# A minibinder against bacterial peroxiredoxin

Our target is a bacterial peroxiredoxin.

Target sequence: MSDRSVSVRFDAASAAYATRIEVGAHVLTADEPAAVGGGDTGPTPGELLLSALGSCTAITLRMYAQRKQWPLTGIEVAVSYGEDDKNKTVILRDVRIEGALDATQRERLLQVANACPVHKILTGTVEIPTTLS

Starting binder sequence: DLEEYLDELEDKFFDKAVEAADNGDFEAFLEIFREFYDEMGGYMSDDDLMYYMKFFMFMFQFNDDQVEEFRRLFEELENQ

The predicted pose of the binder on its target:
Amino acid sequence: MSDRSVSVRFDAASAAYATRIEVGAHVLTADEPAAVGGGDTGPTPGELLLSALGSCTAITLRMYAQRKQWPLTGIEVAVSYGEDDKNKTVILRDVRIEGALDATQRERLLQVANACPVHKILTGTVEIPTTLS
Amino acid sequence: DLEEYLDELEDKFFDKAVEAADNGDFEAFLEIFREFYDEMGGYMSDDDLMYYMKFFMFMFQFNDDQVEEFRRLFEELENQ
Repeated sequence: MSDRSVSVRFDAASAAYATRIEVGAHVLTADEPAAVGGGDTGPTPGELLLSALGSCTAITLRMYAQRKQWPLTGIEVAVSYGEDDKNKTVILRDVRIEGALDATQRERLLQVANACPVHKILTGTVEIPTTLS
Repeated sequence: DLEEYLDELEDKFFDKAVEAADNGDFEAFLEIFREFYDEMGGYMSDDDLMYYMKFFMFMFQFNDDQVEEFRRLFEELENQ
């Protein structure tokens, strides 16, 4: 749970499409590739979305395995956009587990991955009330 | 085997909590946690139970009011 909001800004000194992202004391850069006029100085907004899903998946599985005292020693989550489908976005998620876990434990972690909060947000209905000033 | 039984019971309660969250039913979640505590609490350290509380707060993205209500339930159960 976080009460912090995300601030995203650029000003006249910012190059091309580079944007500064601030959350508490944390600072990131988002940008676009050169092919569309960006500076490629950070991930794209779409790549940040994939990163949110990947990191949430990794954190969820680590917490679950720690609770179970299962010997999870590493995890890699590869997340990409799949082929376009007319009315939906497909996001492919490939989870690789390291550690002396048996097949049942690995299958359970796969089921738990679907419960991560970012997964639930992305597969649900989202409203984005917007104001302009 | 006790360890296996508790592991299966823990999975059962986790799955029920996920279903309550999917339905947006915070009251059902609180009841599920009370049942979890009644069944599992005697087999777990205070640190383990606190870890579960934090884990569920993370998993279900509770807002400030829900966090406070859940924390109050946890304190209530500890004082029984």

Every structure here is computed, and every change in binding is a prediction rather than a measurement.

## Helix 3 and the target's R67

We begin with Y51Q, and its predicted effect is a much tighter hold on the target. In helix 3 of the binder, Y51 hydrogen bonds to the target's Q66 and to the backbone of its M63, and leans against its R67. Glutamine keeps only the R67 contact. Elsewhere, the binder's D11 gains a backbone hydrogen bond to the target's R108, its Q61 reaches the target's M1, and its E10 gives up a salt bridge to R67.

Why would shedding hydrogen bonds help? Perhaps a slimmer, more flexible side chain lets the whole binder settle better. Y51Q becomes our reference, the design that each step builds on and is compared with until a better one replaces it.

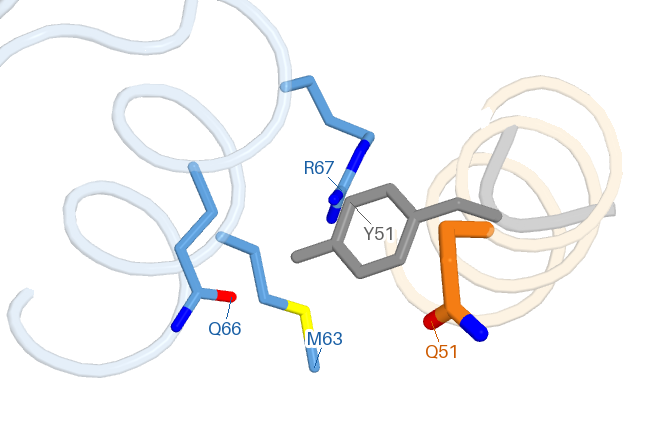
Y51Q beside the target's M63, Q66 and R67, with the old side chain in gray, the new one in orange and target residues in blue. Here and below, any dashes link polar atoms that lie close in one sampled model; some don't hold up in repeat predictions, and the text doesn't count them.

## Helix 1 and the target's R108

The modeled complex suggests that D11W greatly loosens binding. The binder's D11, in helix 1, forms salt bridges with the target's K68 and R108, a hydrogen bond to its Y64, and that backbone bond to R108. Tryptophan trades these for packing against the target's R108, Q111 and V112.

The neighbors shift too. The binder's D7 gains a salt bridge to R108, but its D15 loses one, its F14 leaves Y64, and its Q61 leaves M1. A bulky ring probably disrupts this polar cluster, and we keep the reference.

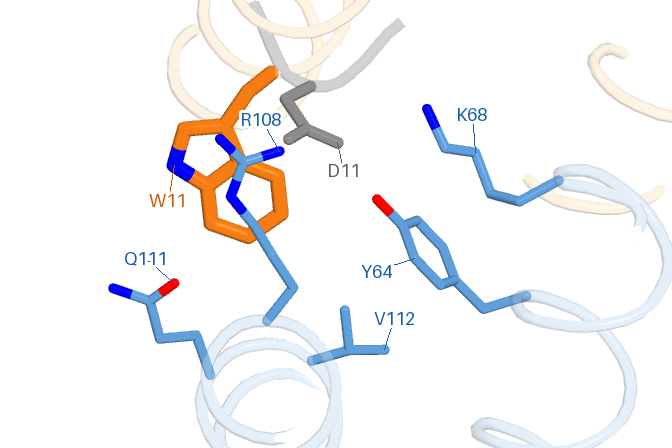
D11W with the target's Y64, K68, R108, Q111 and V112.

## Around the end of helix 3

With F62E in place, the binder is expected to bind worse. Its F62, in the loop after helix 3, only grazes the target's M1. With glutamate there, the two backbones form a hydrogen bond. The binder's D64 also meets the target's D3, while its E10 stops resting against the target's K68. Bringing acidic residues together may cost something, but the contacts offer no clear explanation. We leave F62 alone.

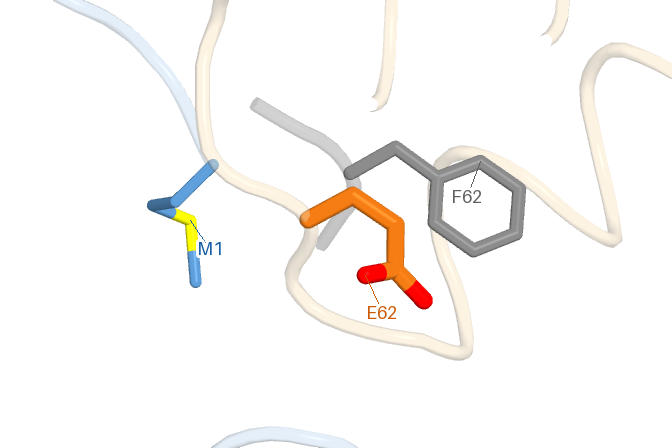
F62E next to the target's M1.

Now take F58M, which the prediction finds strongly unfavorable. The binder's F58, in helix 3, covers a largely nonpolar patch formed by the target's I59, T60, M63 and P117. Methionine retains T60 and M63 but loses I59 and P117, and the binder's E10 again loses its packing against K68. Both side chains are hydrophobic, so the likely issue is shape: a broad ring spans a surface that a narrow chain cannot. Phenylalanine stays.

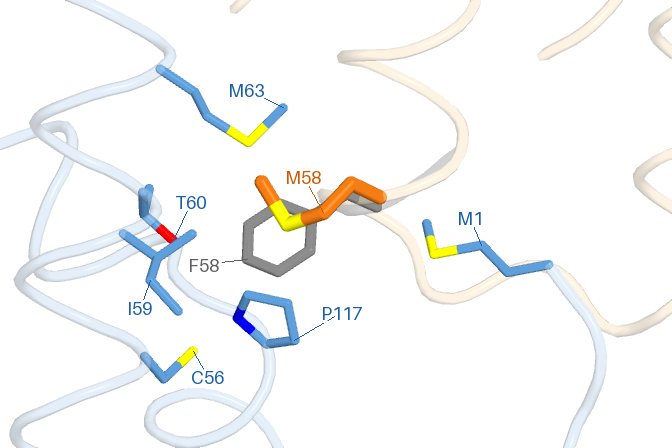
F58M with the target's M1, C56, I59, T60, M63 and P117.

## The target's Y64 and K68

Predicted binding with D11H holds about level. Histidine in the binder gives up aspartate's salt bridges and its bond to the target's Y64. However, it hydrogen bonds to the target's K68 and keeps both the packing and the backbone bond with R108. The binder's E10, meanwhile, takes over the hydrogen bond to Y64 and lies against its ring.

Compare that with tryptophan. Position 11 seems able to do without a negative charge, provided the side chain is modest in size and the polar network survives. With nothing gained, the reference keeps D11.

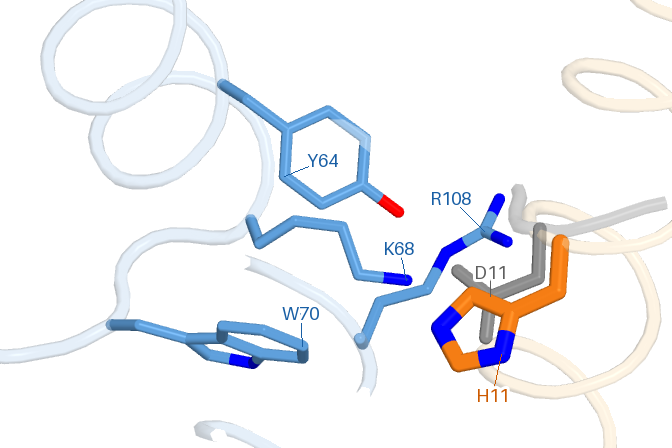
D11H with the target's Y64, K68, W70 and R108.

Our next change is E10D+F55Y, and the computed hold is much looser. In helix 1 of the binder, E10 rests against the target's K68 and forms a salt bridge with it. The shorter aspartate keeps these contacts and adds a salt bridge to R67. In helix 3, tyrosine touches the same target residues as phenylalanine, namely M63, Y64 and R67, while the binder's Q51 loses R67.

A repositioned charge or a poorly accommodated hydroxyl could be responsible. This step cannot separate them, and neither substitution is kept.

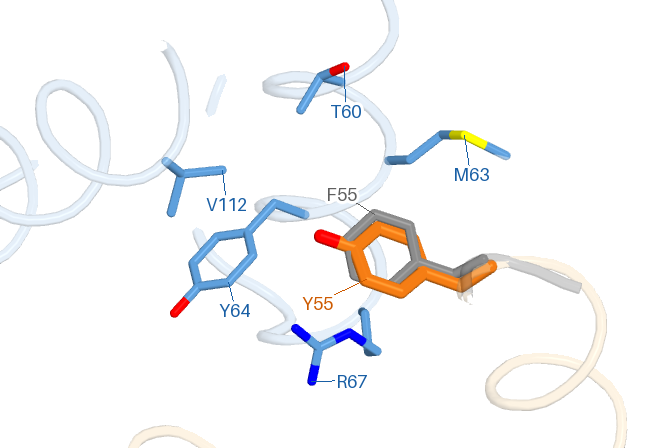
F55Y with the target's T60, M63, Y64, R67 and V112.

The model suggests that D7S tightens binding. The binder's D7, early in helix 1, meets the target's K68 through a backbone hydrogen bond and a salt bridge. Serine preserves the backbone bond and replaces the salt bridge with a hydrogen bond.

Remember that the binder's E10 and D11 already pair with this lysine. Another carboxylate may mostly crowd like charges together, whereas a small hydroxyl serves the lysine without that cost. D7S joins Y51Q in the reference.

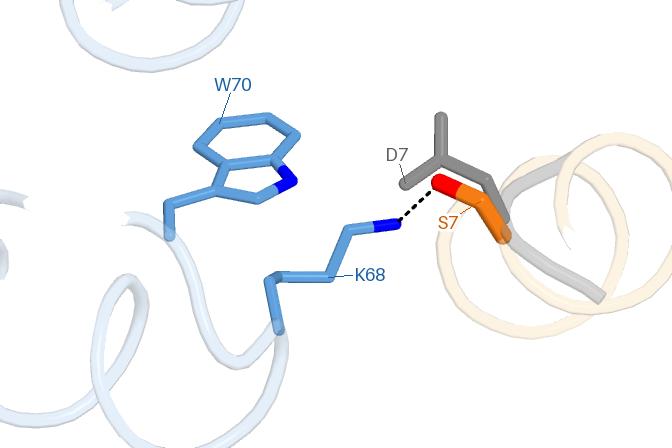
D7S beside the target's K68 and W70.

## The target's A115, K120 and helical face

Put V18I into the binder, and it is predicted to bind worse. Valine and isoleucine at this helix 1 position both touch the target's A115, but with isoleucine the binder's F14 loses its own contact with that alanine. The extra carbon may prop the helix slightly away from the target. We stay with valine.

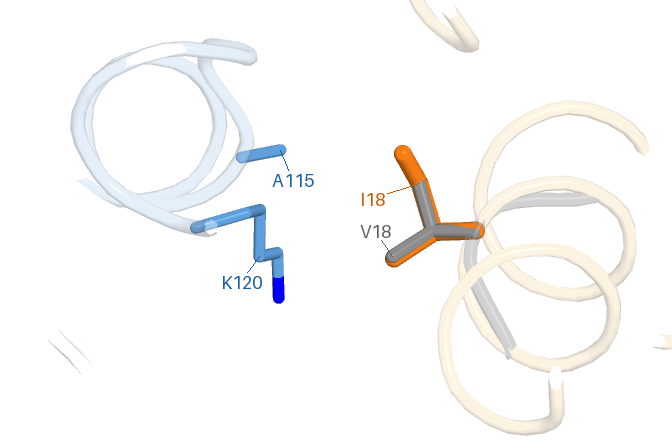
V18I near the target's A115 and K120.

The pair F55L+Q61E comes out as strongly unfavorable in the model. The binder's F55 spans the target's M63, Y64 and R67, and leucine reaches only M63. In the binder's loop, glutamate keeps glutamine's contacts with the target's M1 and P117 and adds a backbone-to-backbone hydrogen bond with M1.

Leucine may cover too little surface, or a charge may sit badly beside nonpolar residues. We cannot assign the loss to either substitution, and both are dropped.

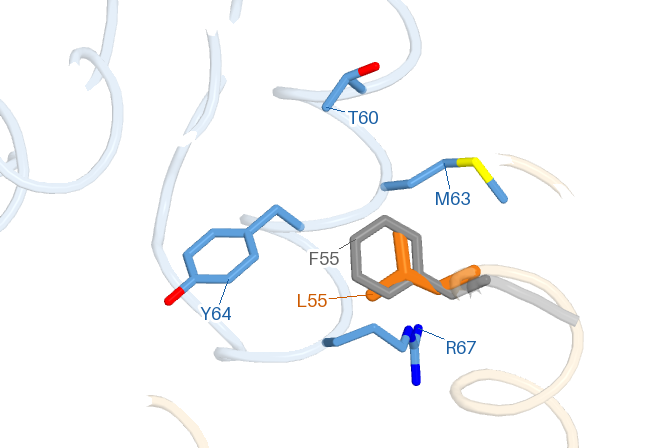
F55L with the target's T60, M63, Y64 and R67.

Computed binding with D22G worsens sharply. The binder's D22, far along helix 1, forms a salt bridge with the target's K120, and glycine makes no lasting contact at all. The effects travel. The binder's D11 loses its backbone bond to R108, and its Q51 leaves the target's R67, which now engages the binder's E10 and Y52.

We may be removing an anchor at this end of the interface, and glycine also tends to destabilize helices. The reference keeps D22.

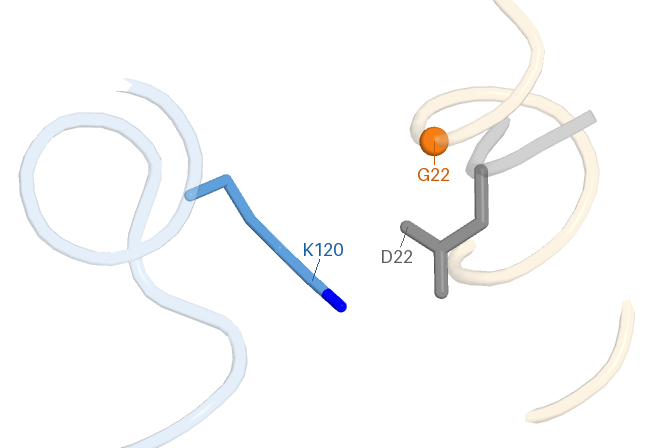
D22G opposite the target's K120.

We turn to F55M+M59L, and the predicted hold is tighter. Both positions lie in the binder's helix 3. M55 keeps the target's M63 and R67 but lets go of Y64. L59 keeps the target's T60 but lets go of A115, as does the binder's V18.

So contacts are lost, and they do not explain the gain. The new side chains may simply fit together more comfortably. Notice that methionine at 55 reaches R67, which leucine there does not, although the accompanying substitutions differ. The credit belongs to the pair, and both enter the reference.

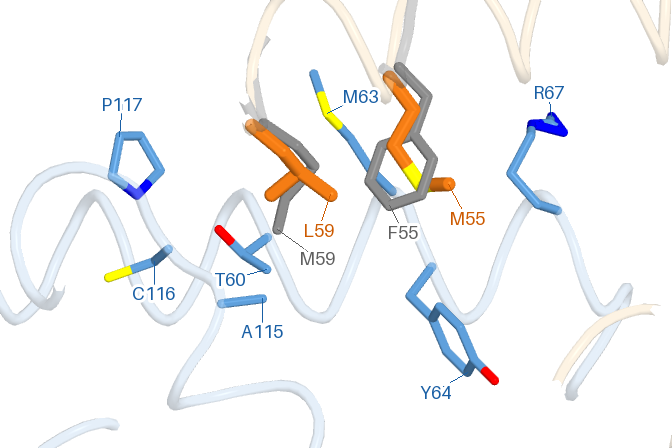
F55M+M59L with the target's T60, M63, Y64, R67, A115, C116 and P117.

## Along helix 3 and across to E10

The modeled complex suggests that A17M+Y52I loosens binding. Position 17, in the binder's helix 1, has no persistent contact with the target before or after. At 52, in helix 3, isoleucine lies against the target's R67 as tyrosine does.

Around them, the binder's E10 switches its salt bridge from the target's K68 to R67, its D48 also pairs with R67, and its D22 nestles against K120. These new contacts evidently do not compensate, though we cannot tell which substitution is responsible. Neither goes forward.

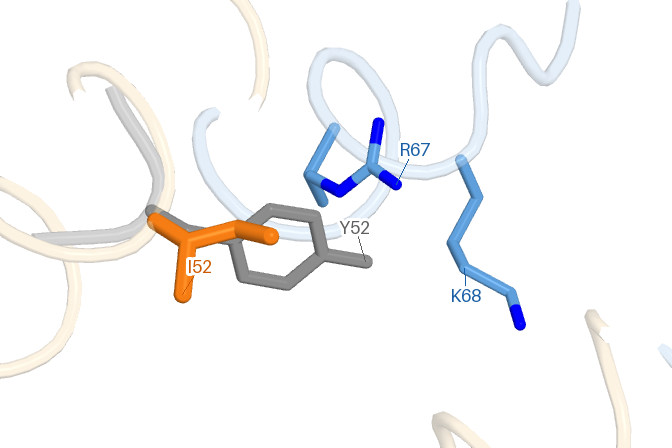
Y52I with the target's R67 and K68.

With F56M in place, the binder is expected to bind far worse. Neither residue at this helix 3 position stays in touch with the target, and no other contact changes, so the interface does not explain the result. One possibility is that the ring supports the binder's own core and holds the helix in position. We retain F56.

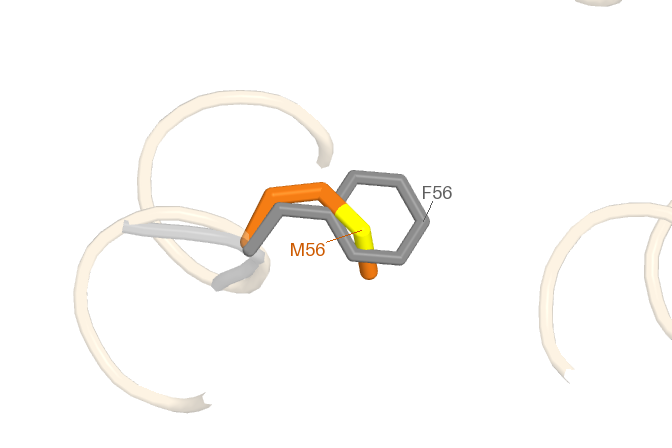
F56M, with no target residue close enough to be drawn.

For D48E, the prediction is essentially no effect. The binder's D48, in helix 3, only brushes the target's R67 and Q69, and glutamate brushes just Q69. The charge is unchanged and the position is peripheral, which probably accounts for the tolerance. The reference stands.

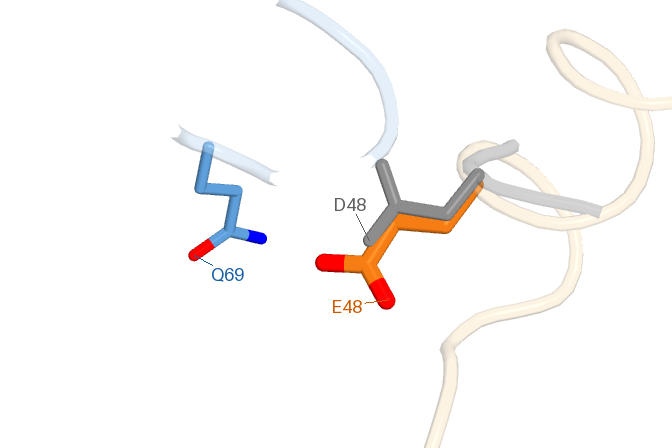
D48E near the target's Q69.

Modeled binding with E10D alone worsens greatly. The binder's aspartate keeps the salt bridge to the target's K68 and adds one to R67, but no longer lies against the lysine. R67 also gains a hydrogen bond from the binder's Y52 and loses its contact with Q51.

Glutamate's length seems to place the charge where it suits K68 without disturbing R67. This substitution could also account for the loss with E10D+F55Y, although the reference has since changed and F55Y alone remains untested. We keep E10.

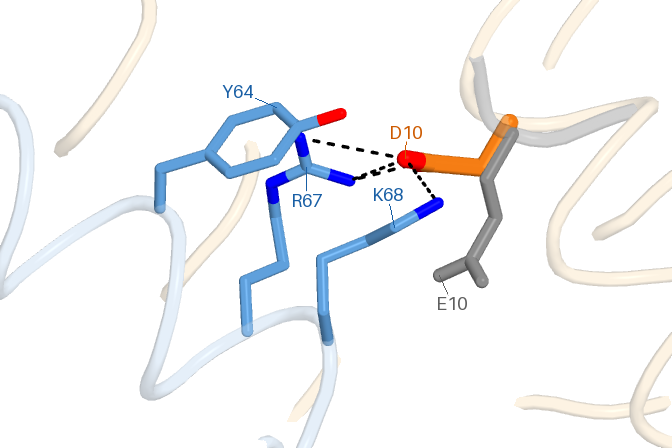
E10D with the target's Y64, R67 and K68.

Now we combine D48E+F56M, and the predicted hold is much looser. The binder's position 48 still only skims the target's R67 and Q69, and position 56 still stays clear of the target. The binder's E10 moves its salt bridge from K68 to R67 and leans on that arginine, while its M55 gains the target's Y64. Its Q51 loses R67, and its D11 loses the backbone bond to R108.

Since we have seen each substitution separately, F56M is the likely cause, with D48E offering no rescue. The pair is set aside.

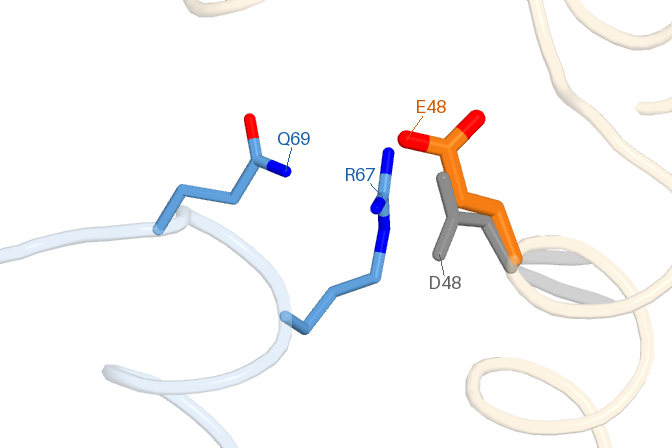
D48E with the target's R67 and Q69.

## What this target wants from a binder

The best design carries D7S+Y51Q+F55M+M59L. It is predicted to bind far better than the starting design, and its interface is modeled with confidence.

Final binder sequence: DLEEYLSELEDKFFDKAVEAADNGDFEAFLEIFREFYDEMGGYMSDDDLMQYMKMFMFLFQFNDDQVEEFRRLFEELENQ

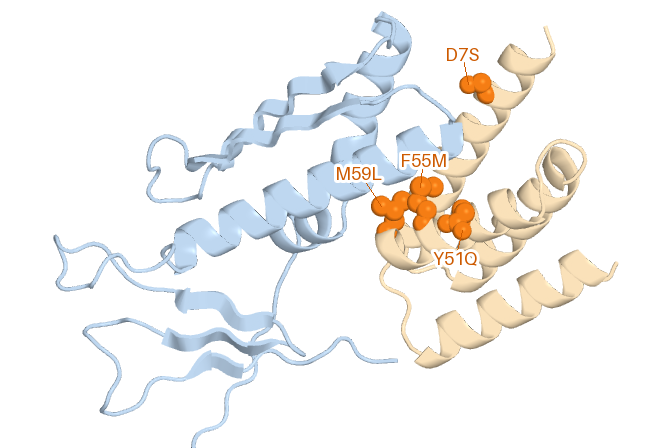
The whole final complex, with the target in pale blue, the binder in pale orange and the side chains that differ from the start as orange spheres.

Along the binder's helix 1, the predictions favor well-placed polar side chains facing the target's positive charges. That means serine at 7 and glutamate at 10 for K68, aspartate or histidine at 11 between K68 and R108, and aspartate at 22 for K120. The binder's D15 also pairs with R108, and its F14 covers the target's Y64, V112 and A115, though neither is varied here.

Along helix 3, they favor a phenylalanine at 58 over the target's I59, T60, M63 and P117, with methionine at 55 and leucine at 59 taken together. Glutamine at 51 sits against the target's R67, alongside the binder's Y52. Phenylalanine is preferred at 56 and 62 despite little or no target contact, while 48 accepts either acidic residue.

The predictions argue against tryptophan at 11, extra bulk at 18, a shorter acid at 10 and glycine at 22. They also warn against chasing contacts for their own sake: every substitution or pair that draws the binder's position 10 into a salt bridge with the target's R67 comes with weaker predicted binding, although that link need not be the cause.